Nanobody recognition of a cyanobacterial toxin-antitoxin protein

The site posed a mixed chemical problem. A partner had to cover nonpolar side chains on a set of strands, satisfy exposed backbone groups, and complement the lysines and arginines beside them. The target was the cytotoxic translational repressor of a toxin-antitoxin stability system from Cyanobacteriota, and the binder was a nanobody. However plausible, the structures and binding effects described here were computed, not measured.

Target sequence: MSENITEEINENIEPPEVKLTTPDSPETSNTPKIETIWLVVAKNRRVNRDWEALIQRNSENTRRCYKDLQTAPITRQPGRVFPLKGKKYRGVWEYEVTGGDRVFYVPDETQLKVVVFYAGKHIQPAPTP

Starting nanobody: EVQLVESGGGLVQPGGSLTLSCAASGSSISDALMAWYRQAPGKKRELVAGISIVGGTQYMDSVKGRFTISRDNAKNSVYLQMNSLRAEDTAVYYCAAYKLTDTDSGLPDEYWGQGTLVTVSS

In silico complex, binder last:
């Protein structure tokens, strides 16, 4: 089954707001404009299957994760999106899909893609790419 | 190994239409995520549209409603229908494939075409 379940909704709203400096005007109530999107890819077939399983058991949260990775994979969101610390995790980010499920990925800003290398139950220590 | 060849670029007036094609050879794209990128002179390369293995699509905001990505796995090809073209759509357009592997090491196999030039000018 597709990890890109056809979006139910036309929701260009919603990812937690990217706090951009806007000039001064009352329209600061608007959602940020996002011109750049990122391609989200799985590292391999096993990760793709794990992603699909995650969709099946947590579909709403996993679709939110997919949308966040497409639009703001390197924008921190407290408790949800953050980079890992430590030399072996350089460039690695974590998405908290649920309290017990995680997605780990490496964003490539030059190619505008996100490589997901882990999707599933939260494990310790965090996986490496 | 996948080889990608784009075609269909050319000179077109604003408001016009073009269809870009990306023909793959060497192996099937049925298990690949496919994308179109573009790069205008002096600008960063940007993702224009993507299409998943099962046909789900995504588009950059400025092309939504004007461009349509599609795939035909039987012909091992991907297409970009471009309508209502504007001067800012002028760029070299590249087809890319991200093929899943069965290994736990390394990155997804990634393949690029050489590009096809689209010029939108009066």
């Amino acid at each position: 089954m597709s990890e890109n379940i056809t979006e139910e909704i036309n929701e260009n709203i919603e990812p937690p707001e990217v706090k951009l400096t806007t000039p001064d005007s009352p329209e600061t109530s608007n959602t940020p404009k996002i011109e750049t999107i990122w391609l989200v890819v799985a590292k391999n077939r096993r990760v793709n299957r794990d992603w699909e399983a995650l969709i099946q058991r947590n579909s709403e949260n996993t679709r939110r994760c997919y949308k966040d990775l497409q639009t703001a994979p390197i924008t921190r969101q407290p408790g949800r999106v953050f980079p890992l610390k430590g030399k072996k995790y350089r460039g690695v980010w974590e998405y908290e899909v649920t309290g017990g499920d995680r997605v780990f990925y490496v964003p490539d800003e030059t190619q505008l893609k996100v490589v997901v290398f882990y999707a599933g139950k939260h494990i310790q220590p965090a996986p490496t790419p | 190994e996948v080889q990608l060849v784009e075609s269909g670029g050319g000179l077109v007036q604003p408001g016009g239409s073009l269809t870009l094609s990306c023909a793959a050879s060497g192996s099937s794209i049925s298990d690949a995520l496919m994308a179109w990128y573009r790069q205008a002179p002096g600008k960063k390369r940007e993702l224009v549209a993507g299409i998943s293995i099962v046909g789900g699509t995504q588009y950059m905001d400025s092309v939504k409603g004007r461009f349509t990505i599609s795939r035909d796995n039987a012909k091992n090809s991907v297409y970009l229908q471009m309508n209502s073209l504007r001067a800012e759509d002028t760029a070299v357009y590249y087809c890319a494939a991200y093929k899943l592997t069965d290994t736990d090491s390394g990155l997804p196999d990634e393949y690029w075409g050489q590009g096809t030039l689209v010029t939108v000018s009066s």

Residues are numbered sequentially along each chain, without an antibody scheme. The nanobody's framework residues L47 and M60 lay against target I37, while its CDR3 followed target residues 42 to 46, pairing D102 with R45 and D104 with R46. Each mutant was compared with the reference, the best design up to that point.

1. The swap L33V shortened a CDR1 side chain that rested on target L39. Predicted binding was stronger, and this mutant became the reference. V33 touched both L39 and V41, suggesting that a compact, branched side chain fitted the strand better. Binder Q58 also settled against target Q70 and lost a hydrogen bond to Y66.

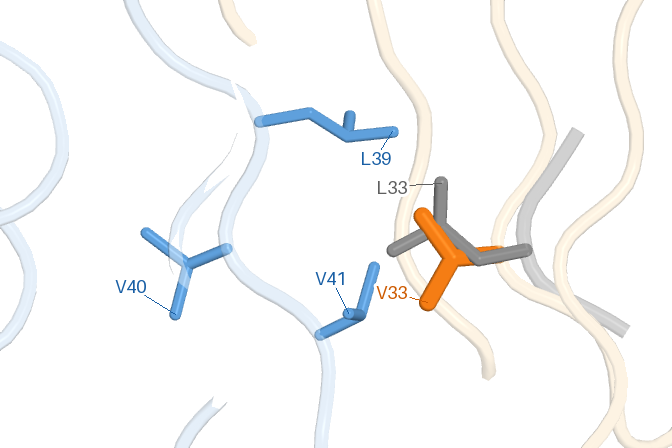
L33V beside target L39, V40 and V41, with the old side chain gray, the new one orange and target residues blue. The close-ups each come from a single predicted structure, whose polar contacts are dashed; some don't hold up in repeat predictions, and the text doesn't count them.

2. In CDR2, Q58W replaced a glutamine that touched target L39 and hydrogen-bonded to Q70 and the W38 backbone. Predicted binding weakened. The binder shifted, and tryptophan kept only the L39 contact. Its extra nonpolar surface apparently could not repay the lost bonds of an amide that both donates and accepts.

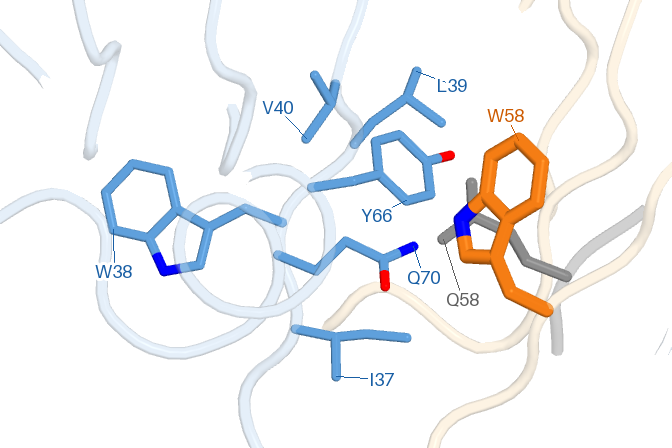
Q58W with target W38, L39, Y66 and Q70.

3. The swaps V54T and S105R altered a CDR2 residue without a lasting target contact and a CDR3 residue that grazed target K43. Predicted binding stayed about the same, and neither was kept. T54 remained unengaged and R105 only brushed K43, as expected of peripheral positions.

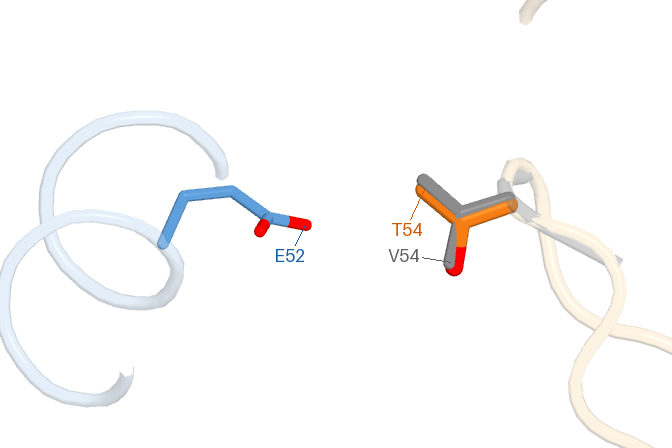
V54T with target E52.

4. The CDR3 swap T103H changed a residue whose backbone hydrogen-bonded to target N44. There was little change in predicted binding, so the reference stood. Histidine preserved the bond despite a shifted pose, probably because the interaction did not involve the side chain.

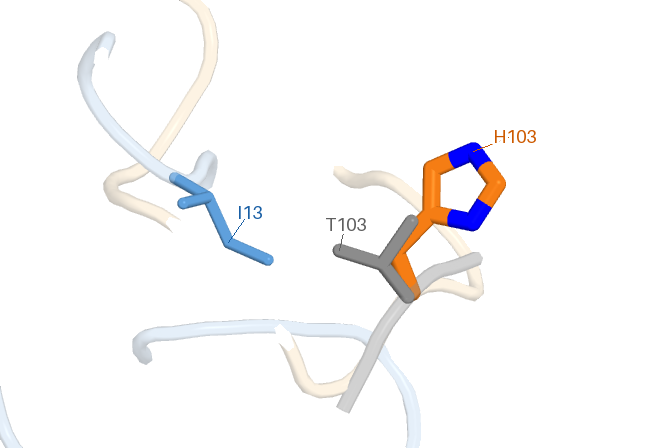
T103H with target I13, the old binder superimposed on the new pose.

5. Y98D and L100E placed two acids in CDR3, where Y98 had covered target L39, V41 and K113, and L100 had nestled among A42, N44, R45 and N48. Predicted binding was far weaker. No reliable pose emerged. Burying carboxylates on these packing surfaces was probably costly despite the positive charges nearby, although neither swap was tested alone.

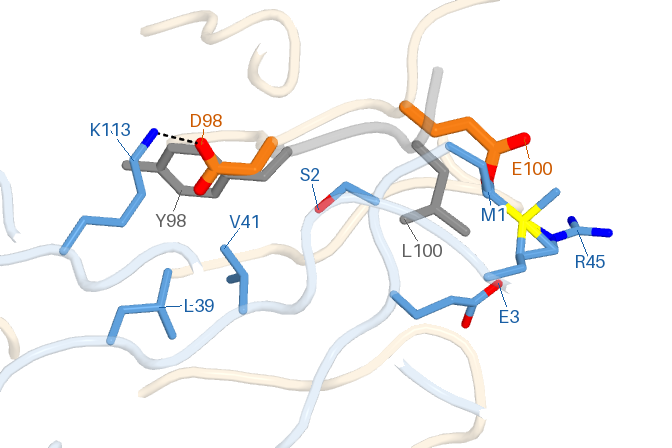
Y98D and L100E with target L39, V41, R45 and K113.

6. This mutant combined Q58W with T101N. The glutamine had bonded to target W38 and Q70, and T101 in CDR3 had paired backbone to backbone with target R45. The result was weaker predicted binding. In the shifted complex N101 retained its bond, whereas W58 touched only L39. The earlier result for Q58W alone suggested that it could account for the decline.

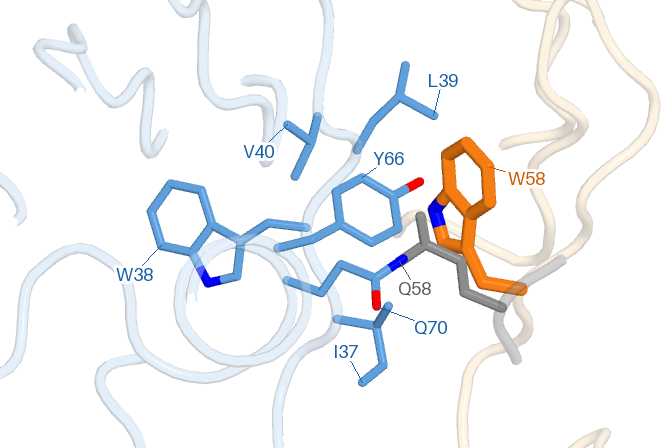
Q58W among target I37, W38, L39 and Q70.

7. Y59F removed the hydroxyl from a CDR2 tyrosine in glancing contact with target I37. Predicted binding was essentially unchanged, and tyrosine stayed. Phenylalanine met I37 just as lightly, so the hydroxyl seemed to contribute little.

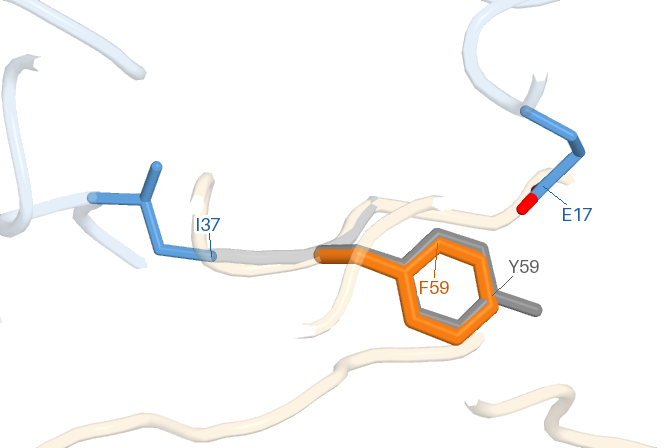
Y59F with target E17 and I37, the old binder overlaid on the new pose.

8. G56I added a side chain at a CDR2 position with no stable contact, while Y98F trimmed the ring lying on target L39, V41 and K113. Predicted binding strengthened, and both swaps entered the reference. F98 kept the same partners and I56 found no steady one. As the pose moved, binder D31 packed against target R45, and binder Q58 ceased packing against Q70. A less polar ring or a reshaped CDR2 may have helped, but their effects could not be separated.

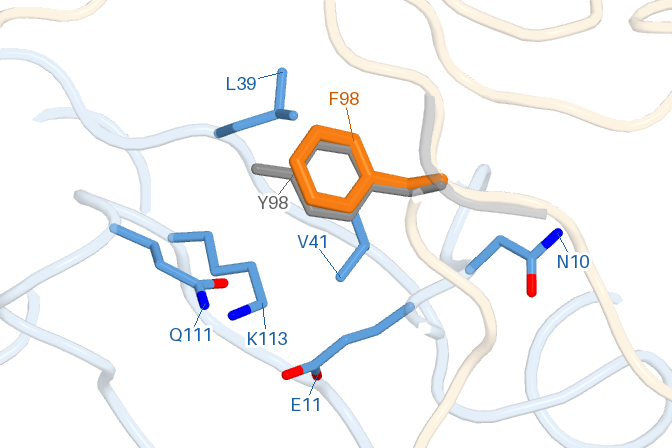
Y98F with target L39, V41 and K113, the old binder placed on the new pose.

9. The swap I53V shortened a CDR2 residue that had no persistent contact with the target. This mutant was predicted to bind more weakly. Valine was equally unengaged, but the binder moved, its Q58 gaining contact with target L39 and its D31 no longer packing against R45. Direct contacts did not explain the loss; isoleucine may have supported the loop's shape.

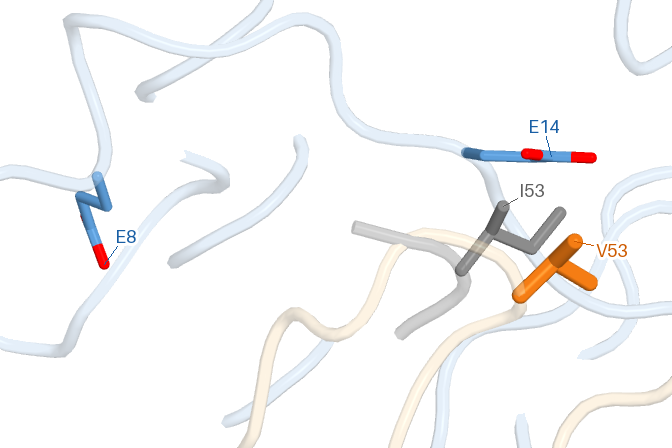
I53V with target E8 and E14.

10. E110T exchanged a CDR3 glutamate that hydrogen-bonded to target Q111 and formed a salt bridge with K113. Weaker predicted binding followed. Threonine, short and neutral, held neither partner. The shifted binder gained a backbone bond from S62 to target E35 and packing between D102 and target R45, which apparently did not compensate.

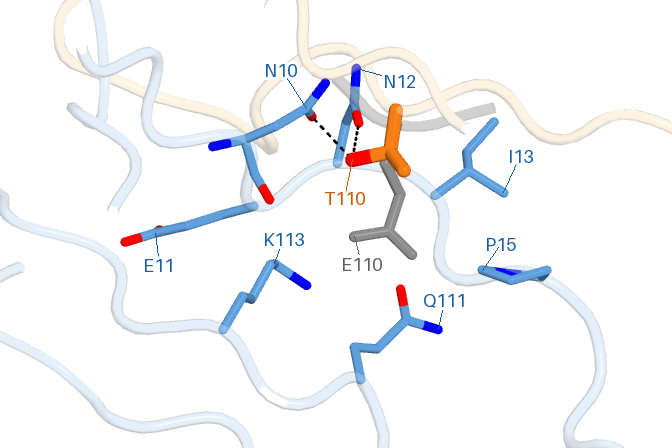
E110T with target Q111 and K113.

11. L107G removed a CDR3 side chain that lacked a regular target partner. Predicted binding grew stronger, and the swap was carried forward. The pose changed, yet glycine only skimmed target K43, so the contacts offered no clear explanation. Greater backbone freedom may have let the loop settle more comfortably.

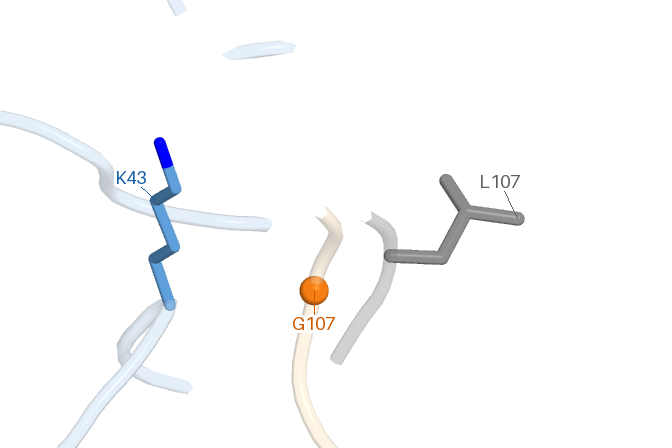
L107G beside target K43.

12. S52G and D102R changed a CDR2 serine, by then without a steady contact, and the CDR3 aspartate paired with target R45. Predicted binding became much weaker. In the altered pose G52 remained free of the target and R102 scarcely reached R45. Replacing a salt bridge with like charges was the likelier cause, though the glycine could also have contributed.

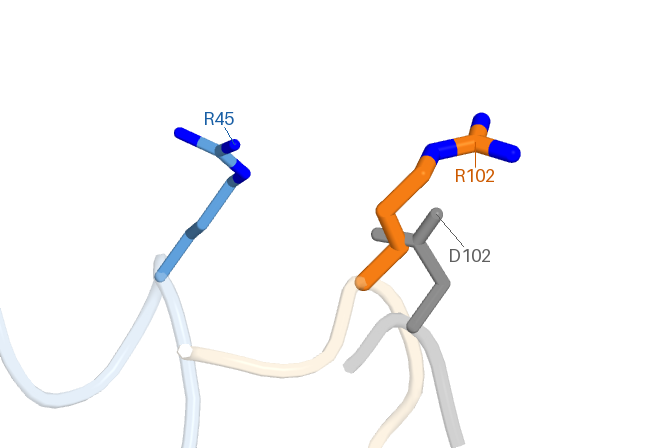
D102R with target R45, the old binder superimposed on the new pose.

13. In CDR1, V33N and A35K replaced two small residues resting on target L39, with the valine also touching V41. The pair gave far weaker predicted binding. The complex could not be modelled with confidence. An amide and a long, charged side chain presumably suited this close nonpolar contact poorly, but their separate costs remained unknown.

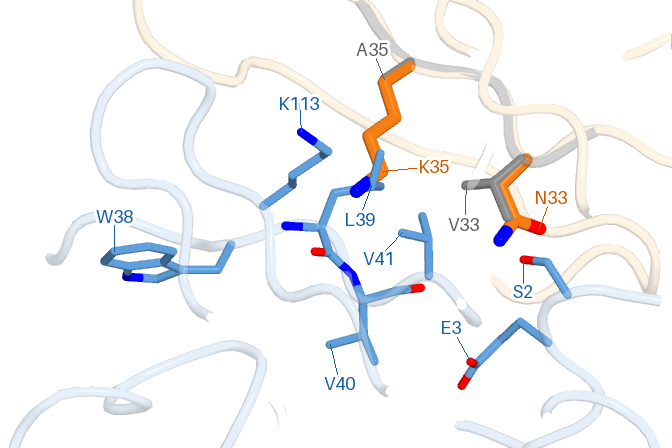
V33N and A35K with target W38, L39 and V41, the mutant laid onto the earlier design's pose.

14. E110K reversed the charge of the binder residue that engaged target Q111 and K113. Predicted binding was weaker than for the reference. The pose shifted, with lysine lying against Q111 and close to the positive K113, while binder D102 gained packing on R45. Since neutral threonine had also done worse, loss of the glutamate's interactions offered a shared explanation, with repulsion a possible addition here.

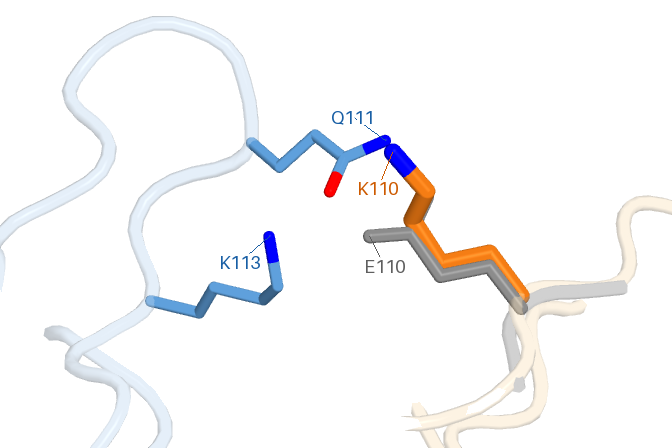
E110K beside target Q111 and K113.

15. Q58F and F98M replaced the glutamine bonded to target W38 and Q70 and the ring covering L39, V41 and K113. Together they weakened predicted binding. Methionine kept the ring's partners, while F58 touched only L39. The lost hydrogen bonds echoed Q58W and probably mattered, although a cost from methionine could not be excluded.

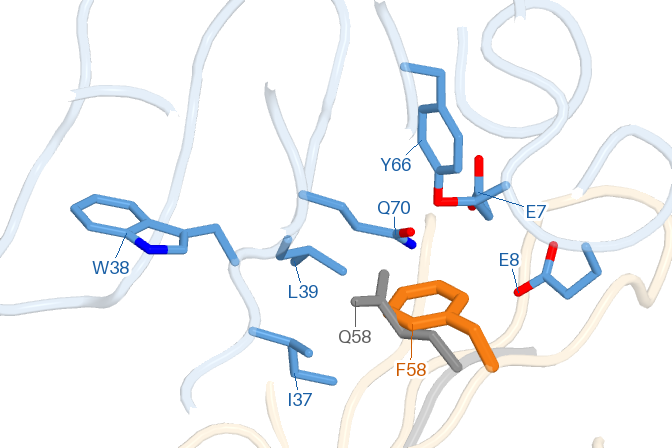
Q58F with target W38, L39, Y66 and Q70.

The best design was mutant 11, which carried L33V, G56I, Y98F and L107G. Its predicted binding was far stronger than that of the starting nanobody, and in its confidently modelled interface I56 rested against target T6.

Final nanobody: EVQLVESGGGLVQPGGSLTLSCAASGSSISDAVMAWYRQAPGKKRELVAGISIVGITQYMDSVKGRFTISRDNAKNSVYLQMNSLRAEDTAVYYCAAFKLTDTDSGGPDEYWGQGTLVTVSS

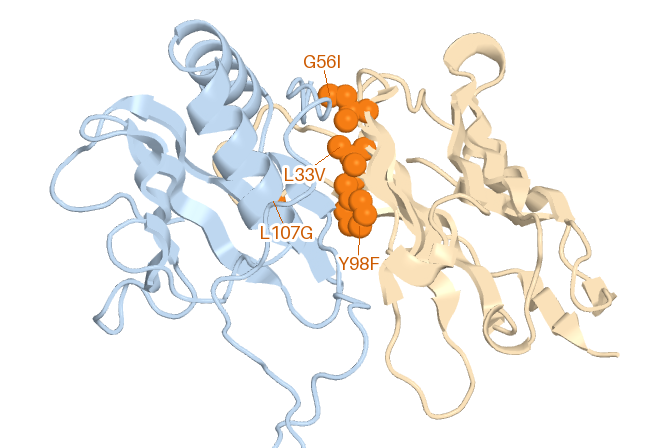
The final complex, with the target pale blue, the binder pale orange and side chains that differ from the start as orange spheres.

The predictions favored a nonpolar centre over target L39 and V41, built from small side chains at binder positions 33 and 35 and an aromatic ring at 98, with L100 packing near target A42 and R45. Around it they favored specific polar partners: glutamine at 58 for target Q70 and the W38 backbone, and acids at 102 and 110 for target R45 and K113. Binder D31 and D104 supplied further salt bridges but were never varied. Positions 101 and 103 bonded through their backbones, and glycine at 107 and isoleucine at 53 were preferred despite little direct contact. The changes to avoid, on these predictions, were polar or charged groups in the nonpolar centre, aromatic rings at 58, and removal or reversal of the negative charges facing the target's basic residues.